How can a protein grip a surface where oily side chains lie among charged ones? It must cover the greasy parts without stranding a charge away from water. That is the problem posed by a largely helical site on an RWD domain-containing protein from Protostomia, and our binder is a nanobody. Every structure and outcome here is computed rather than measured, so real binding may differ.

The target: MACLARLKEDIRVLETAFPRVHNRFQVLTATVDELTCRFIGRNGEKFDVQANITETYPQTAPIWFSDSEDASTLGIVGELANTKPEQFNILYQTKLLIEGYADSMI

The starting nanobody: EVQLQASGGGLVQAGGSLRLSCAASGRTDRIFGMAWFRQAPGKEREFVTAINFSGSRTSYTDSVKGRFTISRDNAKNTVYLEMNSLKPEDTAVYYCATSRNLSFSGGPEPEIYDYWGQGTQVTVSS

The two are predicted to dock like this:
């Protein structure tokens, strides 16, 4: 359907922009219902966040979460809940995630 | 690759206003921060203002603070520069710029920017 076709294209773009060898941000897995991203800090520390992608993508936002107790990660994930409908696509959402980590100076 | 098209320049009297636009096209998936620079005849290109991807952080060179406002519309991949209270000293070619690396705050150093627009002329008459 249109939602799935849009999602597949967005995944393709995202994986091209942030391959697993990228030195600061990596898309580790990307499927039609799940996304795992890794931010790499200045000292090599890894910060992983996950998203569940809903079937009405991009009309509904991905649901981001992390098992981390890191304050920066929890803050960044919380900020993604404050987005507008035109910002719900994963290309926009990952840019906000990357920017949040960069702003944390880690 | 990324193409940047700056527009909106023109001739205006001192105290007047202009709104510049910089539209990005091509591989815009890698665009984060964007900046405006300007170059007056016989001078070095100088930093004017920058904005991060979300628009939550902006910076301005001292001479334009309070008079210029940068903003962006990410749905259109476009950044704007609203210039008010224009002075003859603002006369320059205005260039927009962006970087493909993940340097997100933007900065005054032109060396961090990989992509540049062709520029748009702003002329402020006294």

Numbering runs sequentially along each chain, following no antibody scheme. At the start, the binder's Phe32 in CDR1, Phe53 in CDR2 and Leu102 in CDR3 lie against the site, while its Ser54 and Arg57 meet the target's Glu99 and Asp103, respectively.

Is a variant with Arg30 to Tyr and Ile31 to Arg predicted to improve on the start? No, it is a step backward. In CDR1, Arg30 hydrogen-bonds to the backbone of target Thr16, and the backbone of Ile31 to target Lys95. The variant has no reliable placement. A new positive charge near that lysine may be unwelcome, but either swap could be responsible.

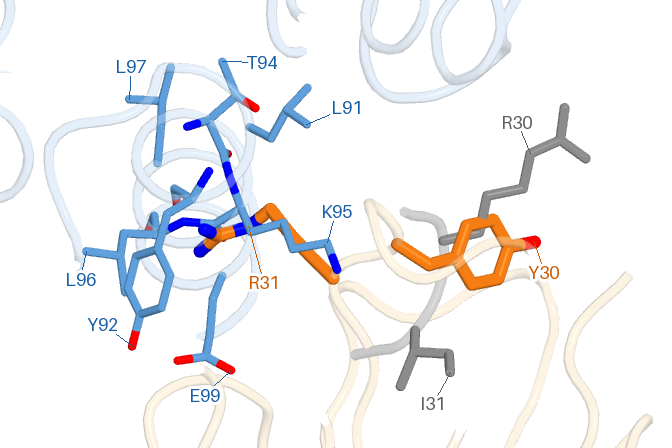
Arg30 to Tyr and Ile31 to Arg on the earlier pose, with old side chains gray, new ones orange, and target residues, including Tyr92 and Lys95, blue. Throughout, dashed lines are the polar contacts of just the one model drawn; the description keeps to bonds found in a majority of the models.

Is Arg57 to Trp worth pursuing? No, it is predicted to bind worse. This CDR2 arginine forms a salt bridge with target Asp103, which a neutral indole cannot do. That loss may be why the pose becomes uncertain.

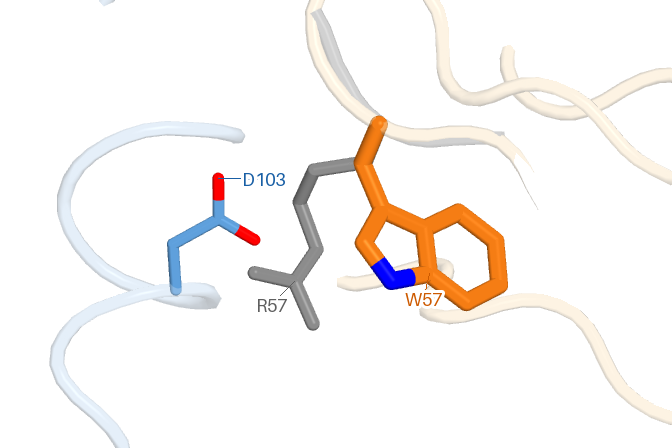
Arg57 to Trp on the earlier pose, beside target Asp103.

What does Asn52 to Ile do to complex formation? It is predicted to disfavour it. Asn52 in CDR2 rests against target Glu99, whereas the isoleucine cannot be placed with confidence. Plausibly a small amide suits the space beside that carboxylate better than a branched hydrocarbon.

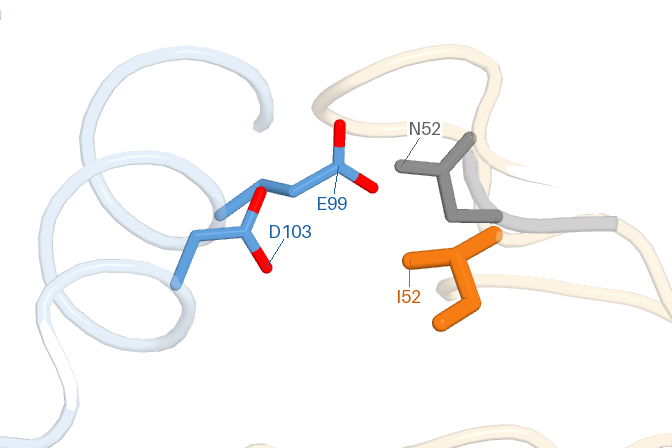
Asn52 to Ile on the earlier pose, near target Glu99 and Asp103.

Does Phe104 to Leu improve on the running best? No, the prediction is worse. Phe104 in CDR3 only grazes target Ala102, yet with leucine no dependable pose emerges. So faint a contact does not explain the result.

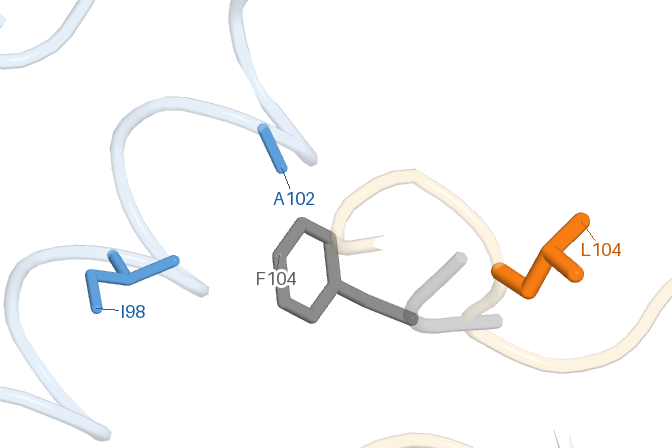
Phe104 to Leu, near target Ile98 and Ala102.

Is Asn52 to Arg worth taking further? No, weaker binding is expected. Opposite charges might seem a natural match beside target Glu99, but the asparagine's contact gives way to an unresolved pose. As with isoleucine, the side chain may simply fit poorly.

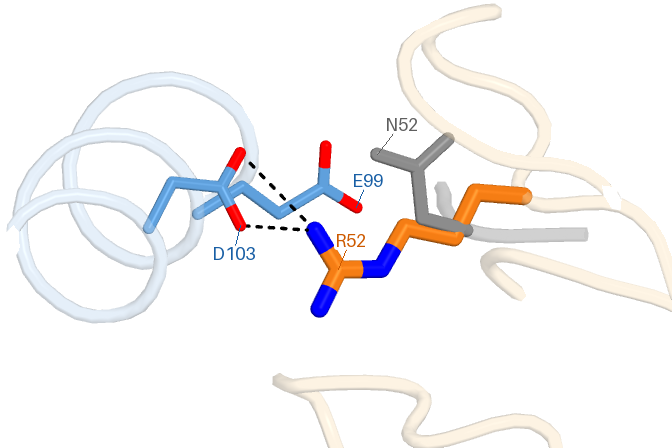
Asn52 to Arg, near target Glu99 and Asp103.

How does the complex fare with Asp29 to Trp and Arg57 to Ala? Its formation is predicted to be disfavoured. Asp29 in CDR1 lies against target Val13, and Arg57 pairs with target Asp103. The variant adds bulk at one and removes the charge at the other; its placement is unclear, and the effects cannot be separated.

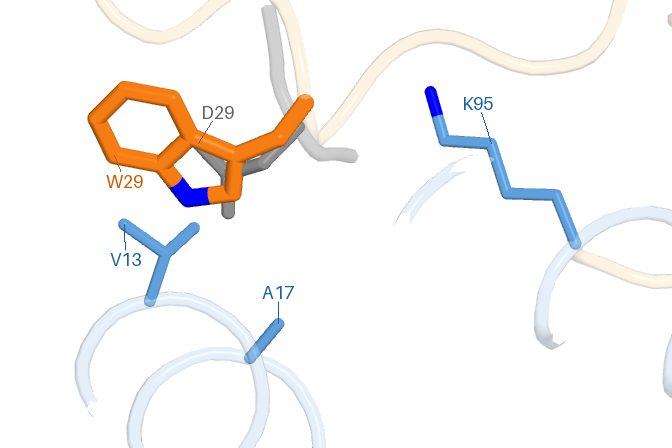
Asp29 to Trp on the earlier pose, near target Val13, Ala17 and Lys95.

Are Phe32 to Trp and Phe53 to Trp together an improvement? No, they are a predicted setback. Phe32 touches target Phe18, Lys95 and Ile98, while Phe53 sits against target Tyr92, Lys95 and Leu96. The tryptophans find no convincing arrangement, perhaps because one or both rings are too large.

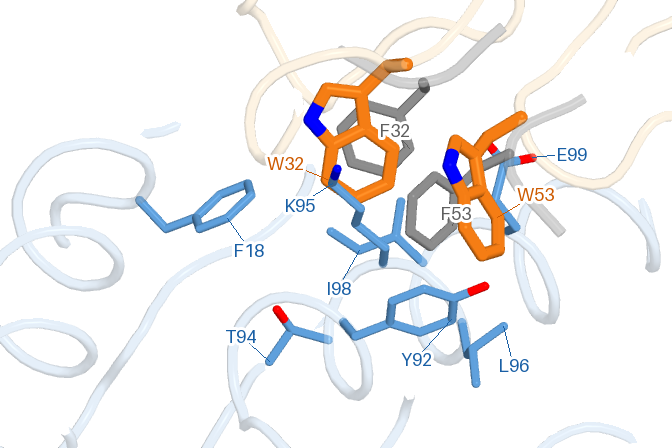
Phe32 to Trp and Phe53 to Trp, among target Phe18, Tyr92, Lys95 and Ile98.

Is Leu102 to Ala worth pursuing? Yes, it is predicted to bind better, and it becomes the running best. The leucine lies against target Phe18, His22 and Ile98, whereas alanine's methyl makes no lasting contact. The contacts do not account for this gain.

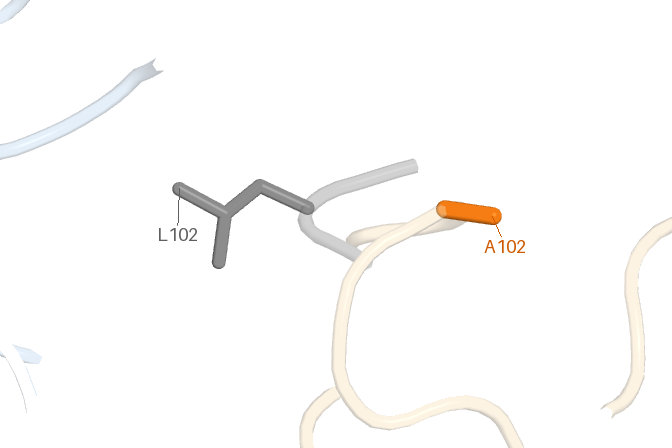
Leu102 to Ala, with the old binder laid onto the new pose.

What should Ser54 to Gly do to complex formation? The prediction is unfavourable. Serine hydrogen-bonds to target Glu99 through both backbone and side chain, and glycine keeps only the backbone bond. The missing hydroxyl is the likely cost, possibly along with a floppier CDR2.

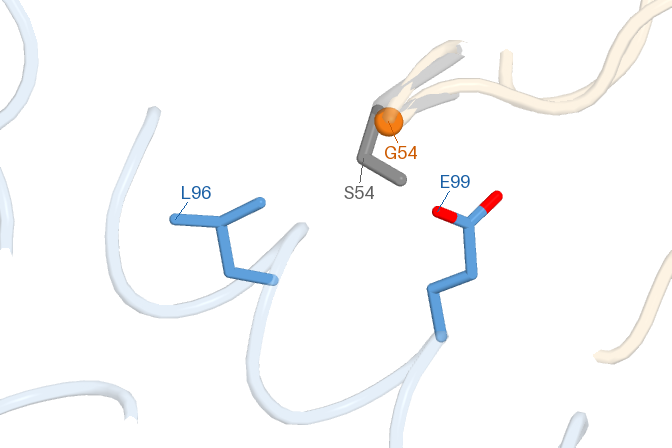
Ser54 to Gly, beside target Leu96 and Glu99.

Do Arg30 to Ile and Ala102 to Phe improve on the running best? Yes, they are a predicted improvement, and both are carried forward. Arg30, which by now leans on target Ala17 and bonds to its backbone, gives way to an isoleucine that just brushes it. Where alanine had no steady partner, Phe102 nestles against target Phe18, His22, Arg24, Phe25 and Ile98. A ring filling this aromatic-rich patch is an appealing explanation, though neither swap is tested alone.

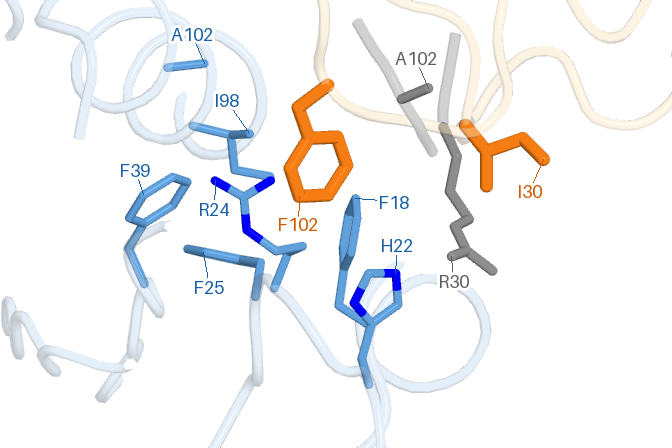
Ala102 to Phe and Arg30 to Ile, overlaid on the new pose with target Phe18, His22, Phe25 and Ile98.

Is a variant with Phe53 to Arg and Arg57 to Met worth keeping? No, its predicted binding is far worse, with no trustworthy pose. It trades the ring beside target Lys95 for a like charge and removes the charge that pairs with target Asp103. Either could hurt.

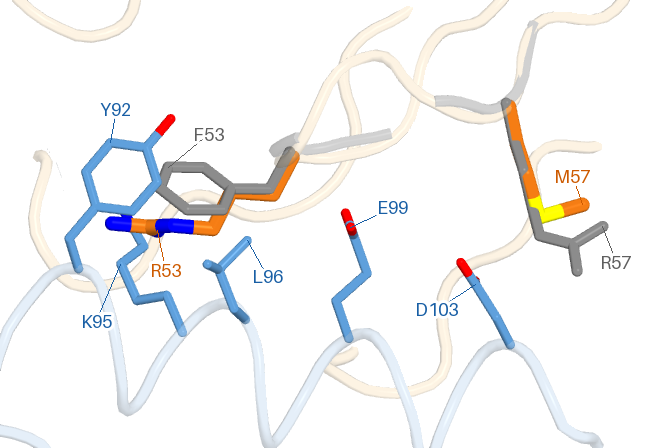
Phe53 to Arg and Arg57 to Met on the earlier pose, near target Tyr92, Lys95 and Asp103.

What do Ser56 to Thr and Ser103 to Asn mean for complex formation? It is predicted to be favoured, and this variant becomes the running best. In CDR2, Ser56 skims target Glu99, while Thr56 holds no contact. In CDR3, Ser103 has no regular partner, but the longer Asn103 reaches the target's Ala102. That added packing may help, although the credit cannot be divided.

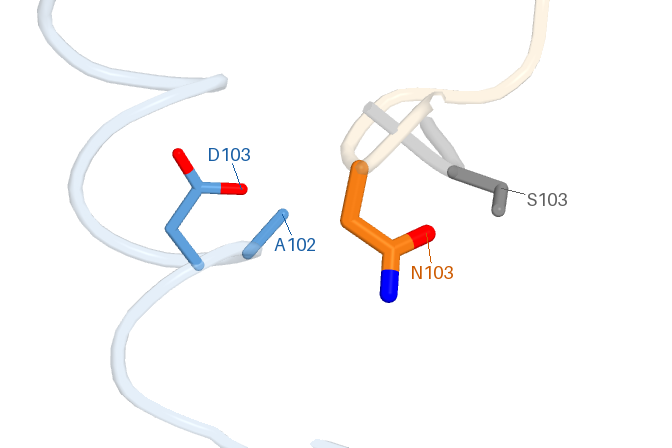
Binder Ser103 to Asn, beside target Ala102 and Asp103.

Do Phe53 to Glu and Phe102 to Gln beat the running best? No, they are predicted to be a large step backward. The rings had covered the patches around target Tyr92 and Phe18. Now the nanobody sits differently: Glu53 has no steady partner, and Gln102 meets target Lys8, Ile11 and Ala30, hydrogen-bonding to the backbones of Lys8 and Ala30. Polar side chains presumably serve the original oily patches poorly.

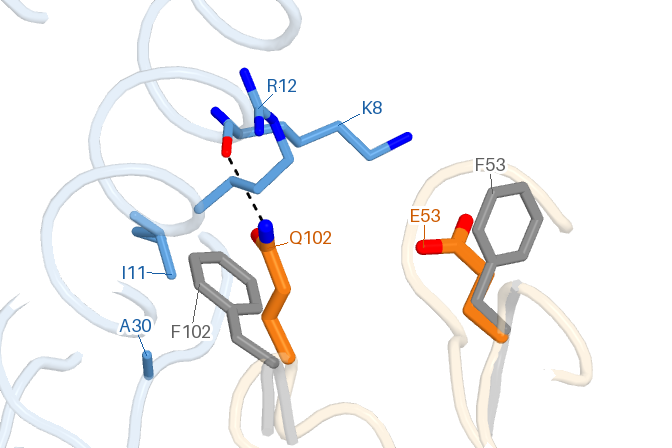
Phe102 to Gln and Phe53 to Glu, overlaid on the new pose with target Lys8, Ile11 and Ala30.

Are Phe53 to Tyr and Ser54 to Glu worth pursuing? No, binding is expected to be far weaker, and the pose is in doubt. Tyrosine adds a hydroxyl to the ring lying against target Tyr92 and Leu96, while glutamate replaces a hydrogen-bond donor to target Glu99 with a like charge. Repulsion is plausible, but the tyrosine may contribute too.

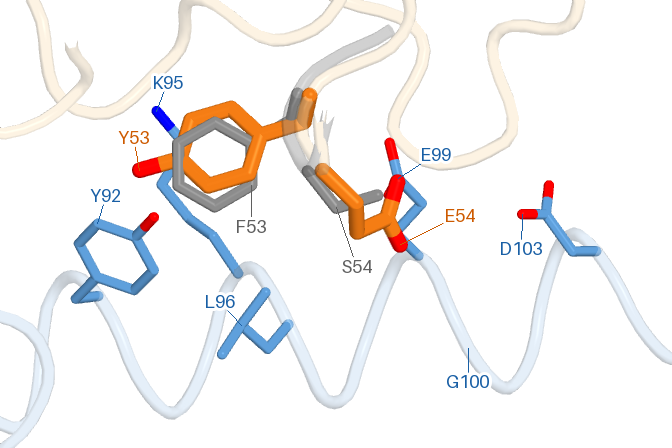
Phe53 to Tyr and Ser54 to Glu on the earlier pose, near target Tyr92, Leu96 and Glu99.

How does Phe53 to Ser affect complex formation? It is predicted to disfavour it strongly, leaving no clear pose. Serine could still offer the backbone bond to target Glu99, but it is too small to cover target Tyr92, Lys95 and Leu96. Because this swap stands alone, it points to the ring's packing as important.

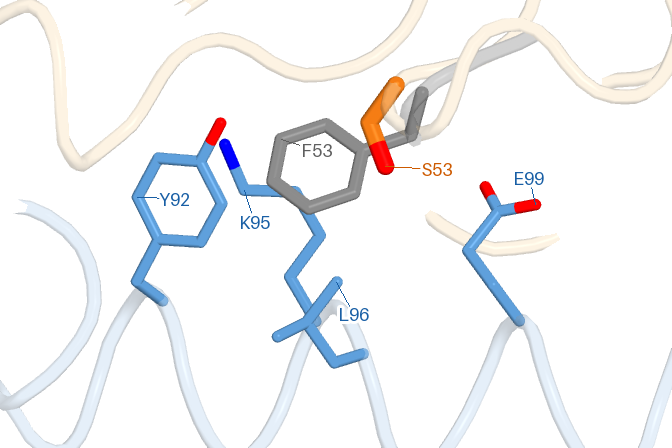
Phe53 to Ser, beside target Tyr92, Lys95, Leu96 and Glu99.

Would Phe53 to Asp with Phe102 to Val be an improvement? No, the prediction is far worse, and the nanobody's position is unsettled. Aspartate brings charge to the surface by target Leu96, and valine probably lacks the reach of Phe102, which in the running best also touches target Phe39. Valine's own share is unknown.

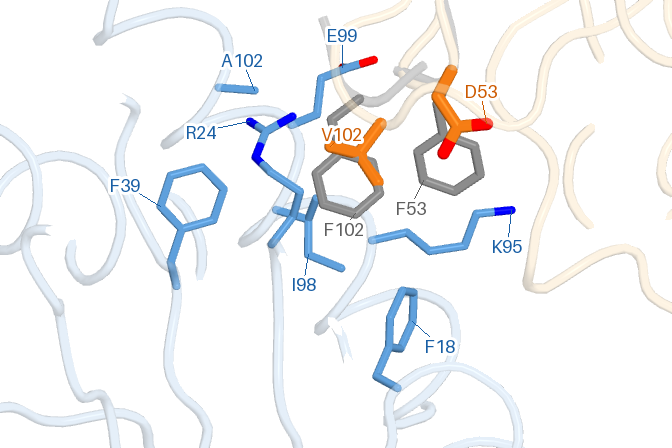
Phe53 to Asp and Phe102 to Val on the earlier pose, near target Phe18, Phe39, Lys95 and Ile98.

Do Phe32 to Tyr and Phe53 to Leu merit following up? No, modelled binding is much poorer, without a credible pose. The ring against target Lys95 and Ile98 gains a hydroxyl, and the one against target Tyr92 becomes a branched chain. Oiliness alone may not suffice at position 53, though the paired swap clouds that inference.

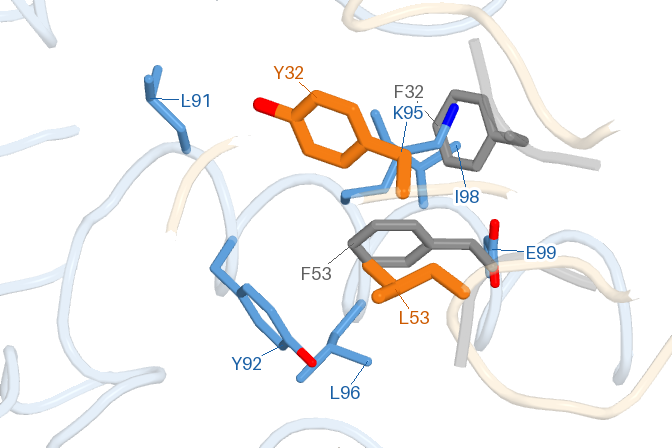
Phe32 to Tyr and Phe53 to Leu, near target Tyr92, Lys95, Leu96 and Ile98.

What happens to the complex with Phe32 to Lys and Arg57 to Pro? Its formation is predicted to be strongly disfavoured, and the new contacts cannot be trusted. Lysine puts a positive charge where a ring lay against target Lys95. Proline gives up the salt bridge to target Asp103 and may distort CDR2.

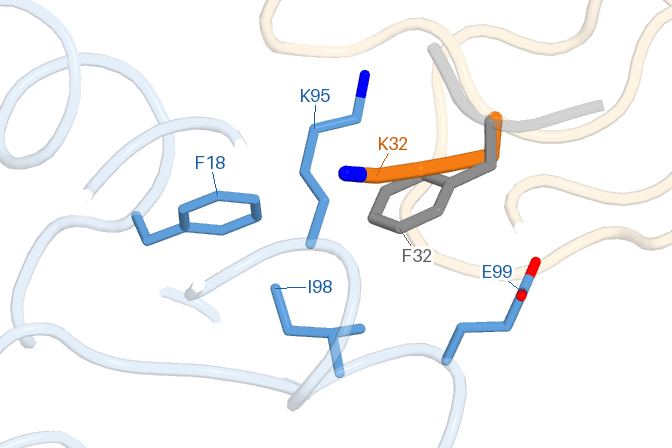
Phe32 to Lys on the earlier pose, near target Phe18, Lys95 and Ile98.

Do Ile30 to Val and Phe53 to Leu improve on the running best? No, they are predicted to fall far behind it, with no firm placement. Valine trims a carbon from a side chain now resting on target Ala17, and leucine again removes the ring beside target Tyr92. Suspicion falls on the leucine, though it is never tried alone.

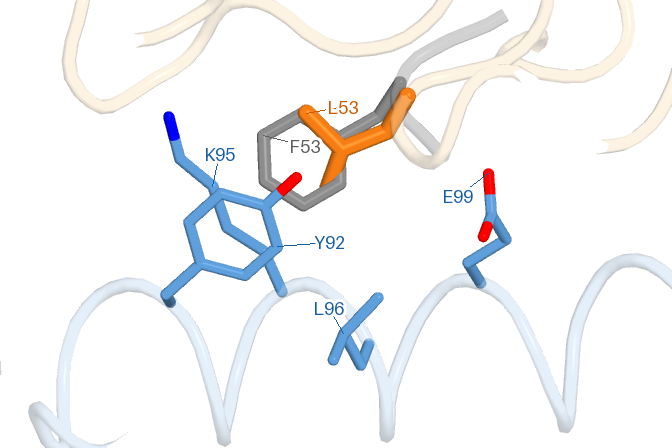
Phe53 to Leu, beside target Tyr92, Lys95, Leu96 and Glu99.

The best design overall differs from the start by Arg30 to Ile, Ser56 to Thr, Leu102 to Phe (by way of alanine) and Ser103 to Asn. It is predicted to be far better than the start, with moderate confidence in its modelled interface.

Its sequence: EVQLQASGGGLVQAGGSLRLSCAASGRTDIIFGMAWFRQAPGKEREFVTAINFSGTRTSYTDSVKGRFTISRDNAKNTVYLEMNSLKPEDTAVYYCATSRNFNFSGGPEPEIYDYWGQGTQVTVSS

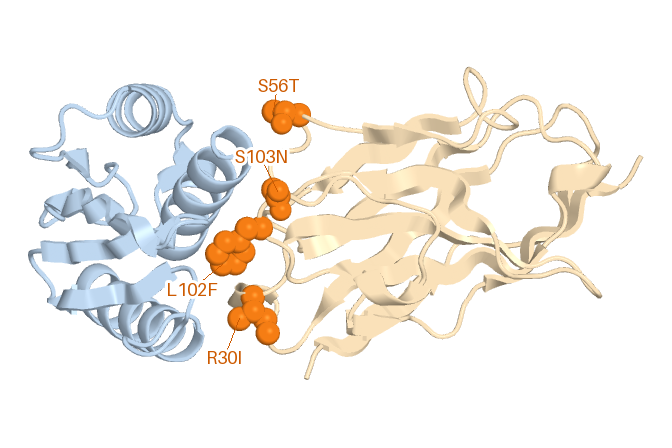
The final complex, with the target pale blue, the binder pale orange and the side chains that differ from the start as orange spheres.

So what does this target want from a binder? The predictions favour phenylalanine at binder position 53, against target Tyr92, Lys95 and Leu96. On evidence from paired swaps, they also favour Phe32 beside target Lys95 and Ile98, and Phe102 in the patch around target Phe18 and Phe25. For the target's acids, they favour the binder's compact Asn52 and hydrogen-bonding Ser54 at Glu99, and its positive Arg57 at Asp103. Binder Ile30 and Asn103 add small contacts of uncertain individual value. What the predictions discourage is replacing Phe32 or Phe53, even with other rings, removing the polar partners of those acids, or assuming that a residue as lightly engaged as binder Phe104 is free to change.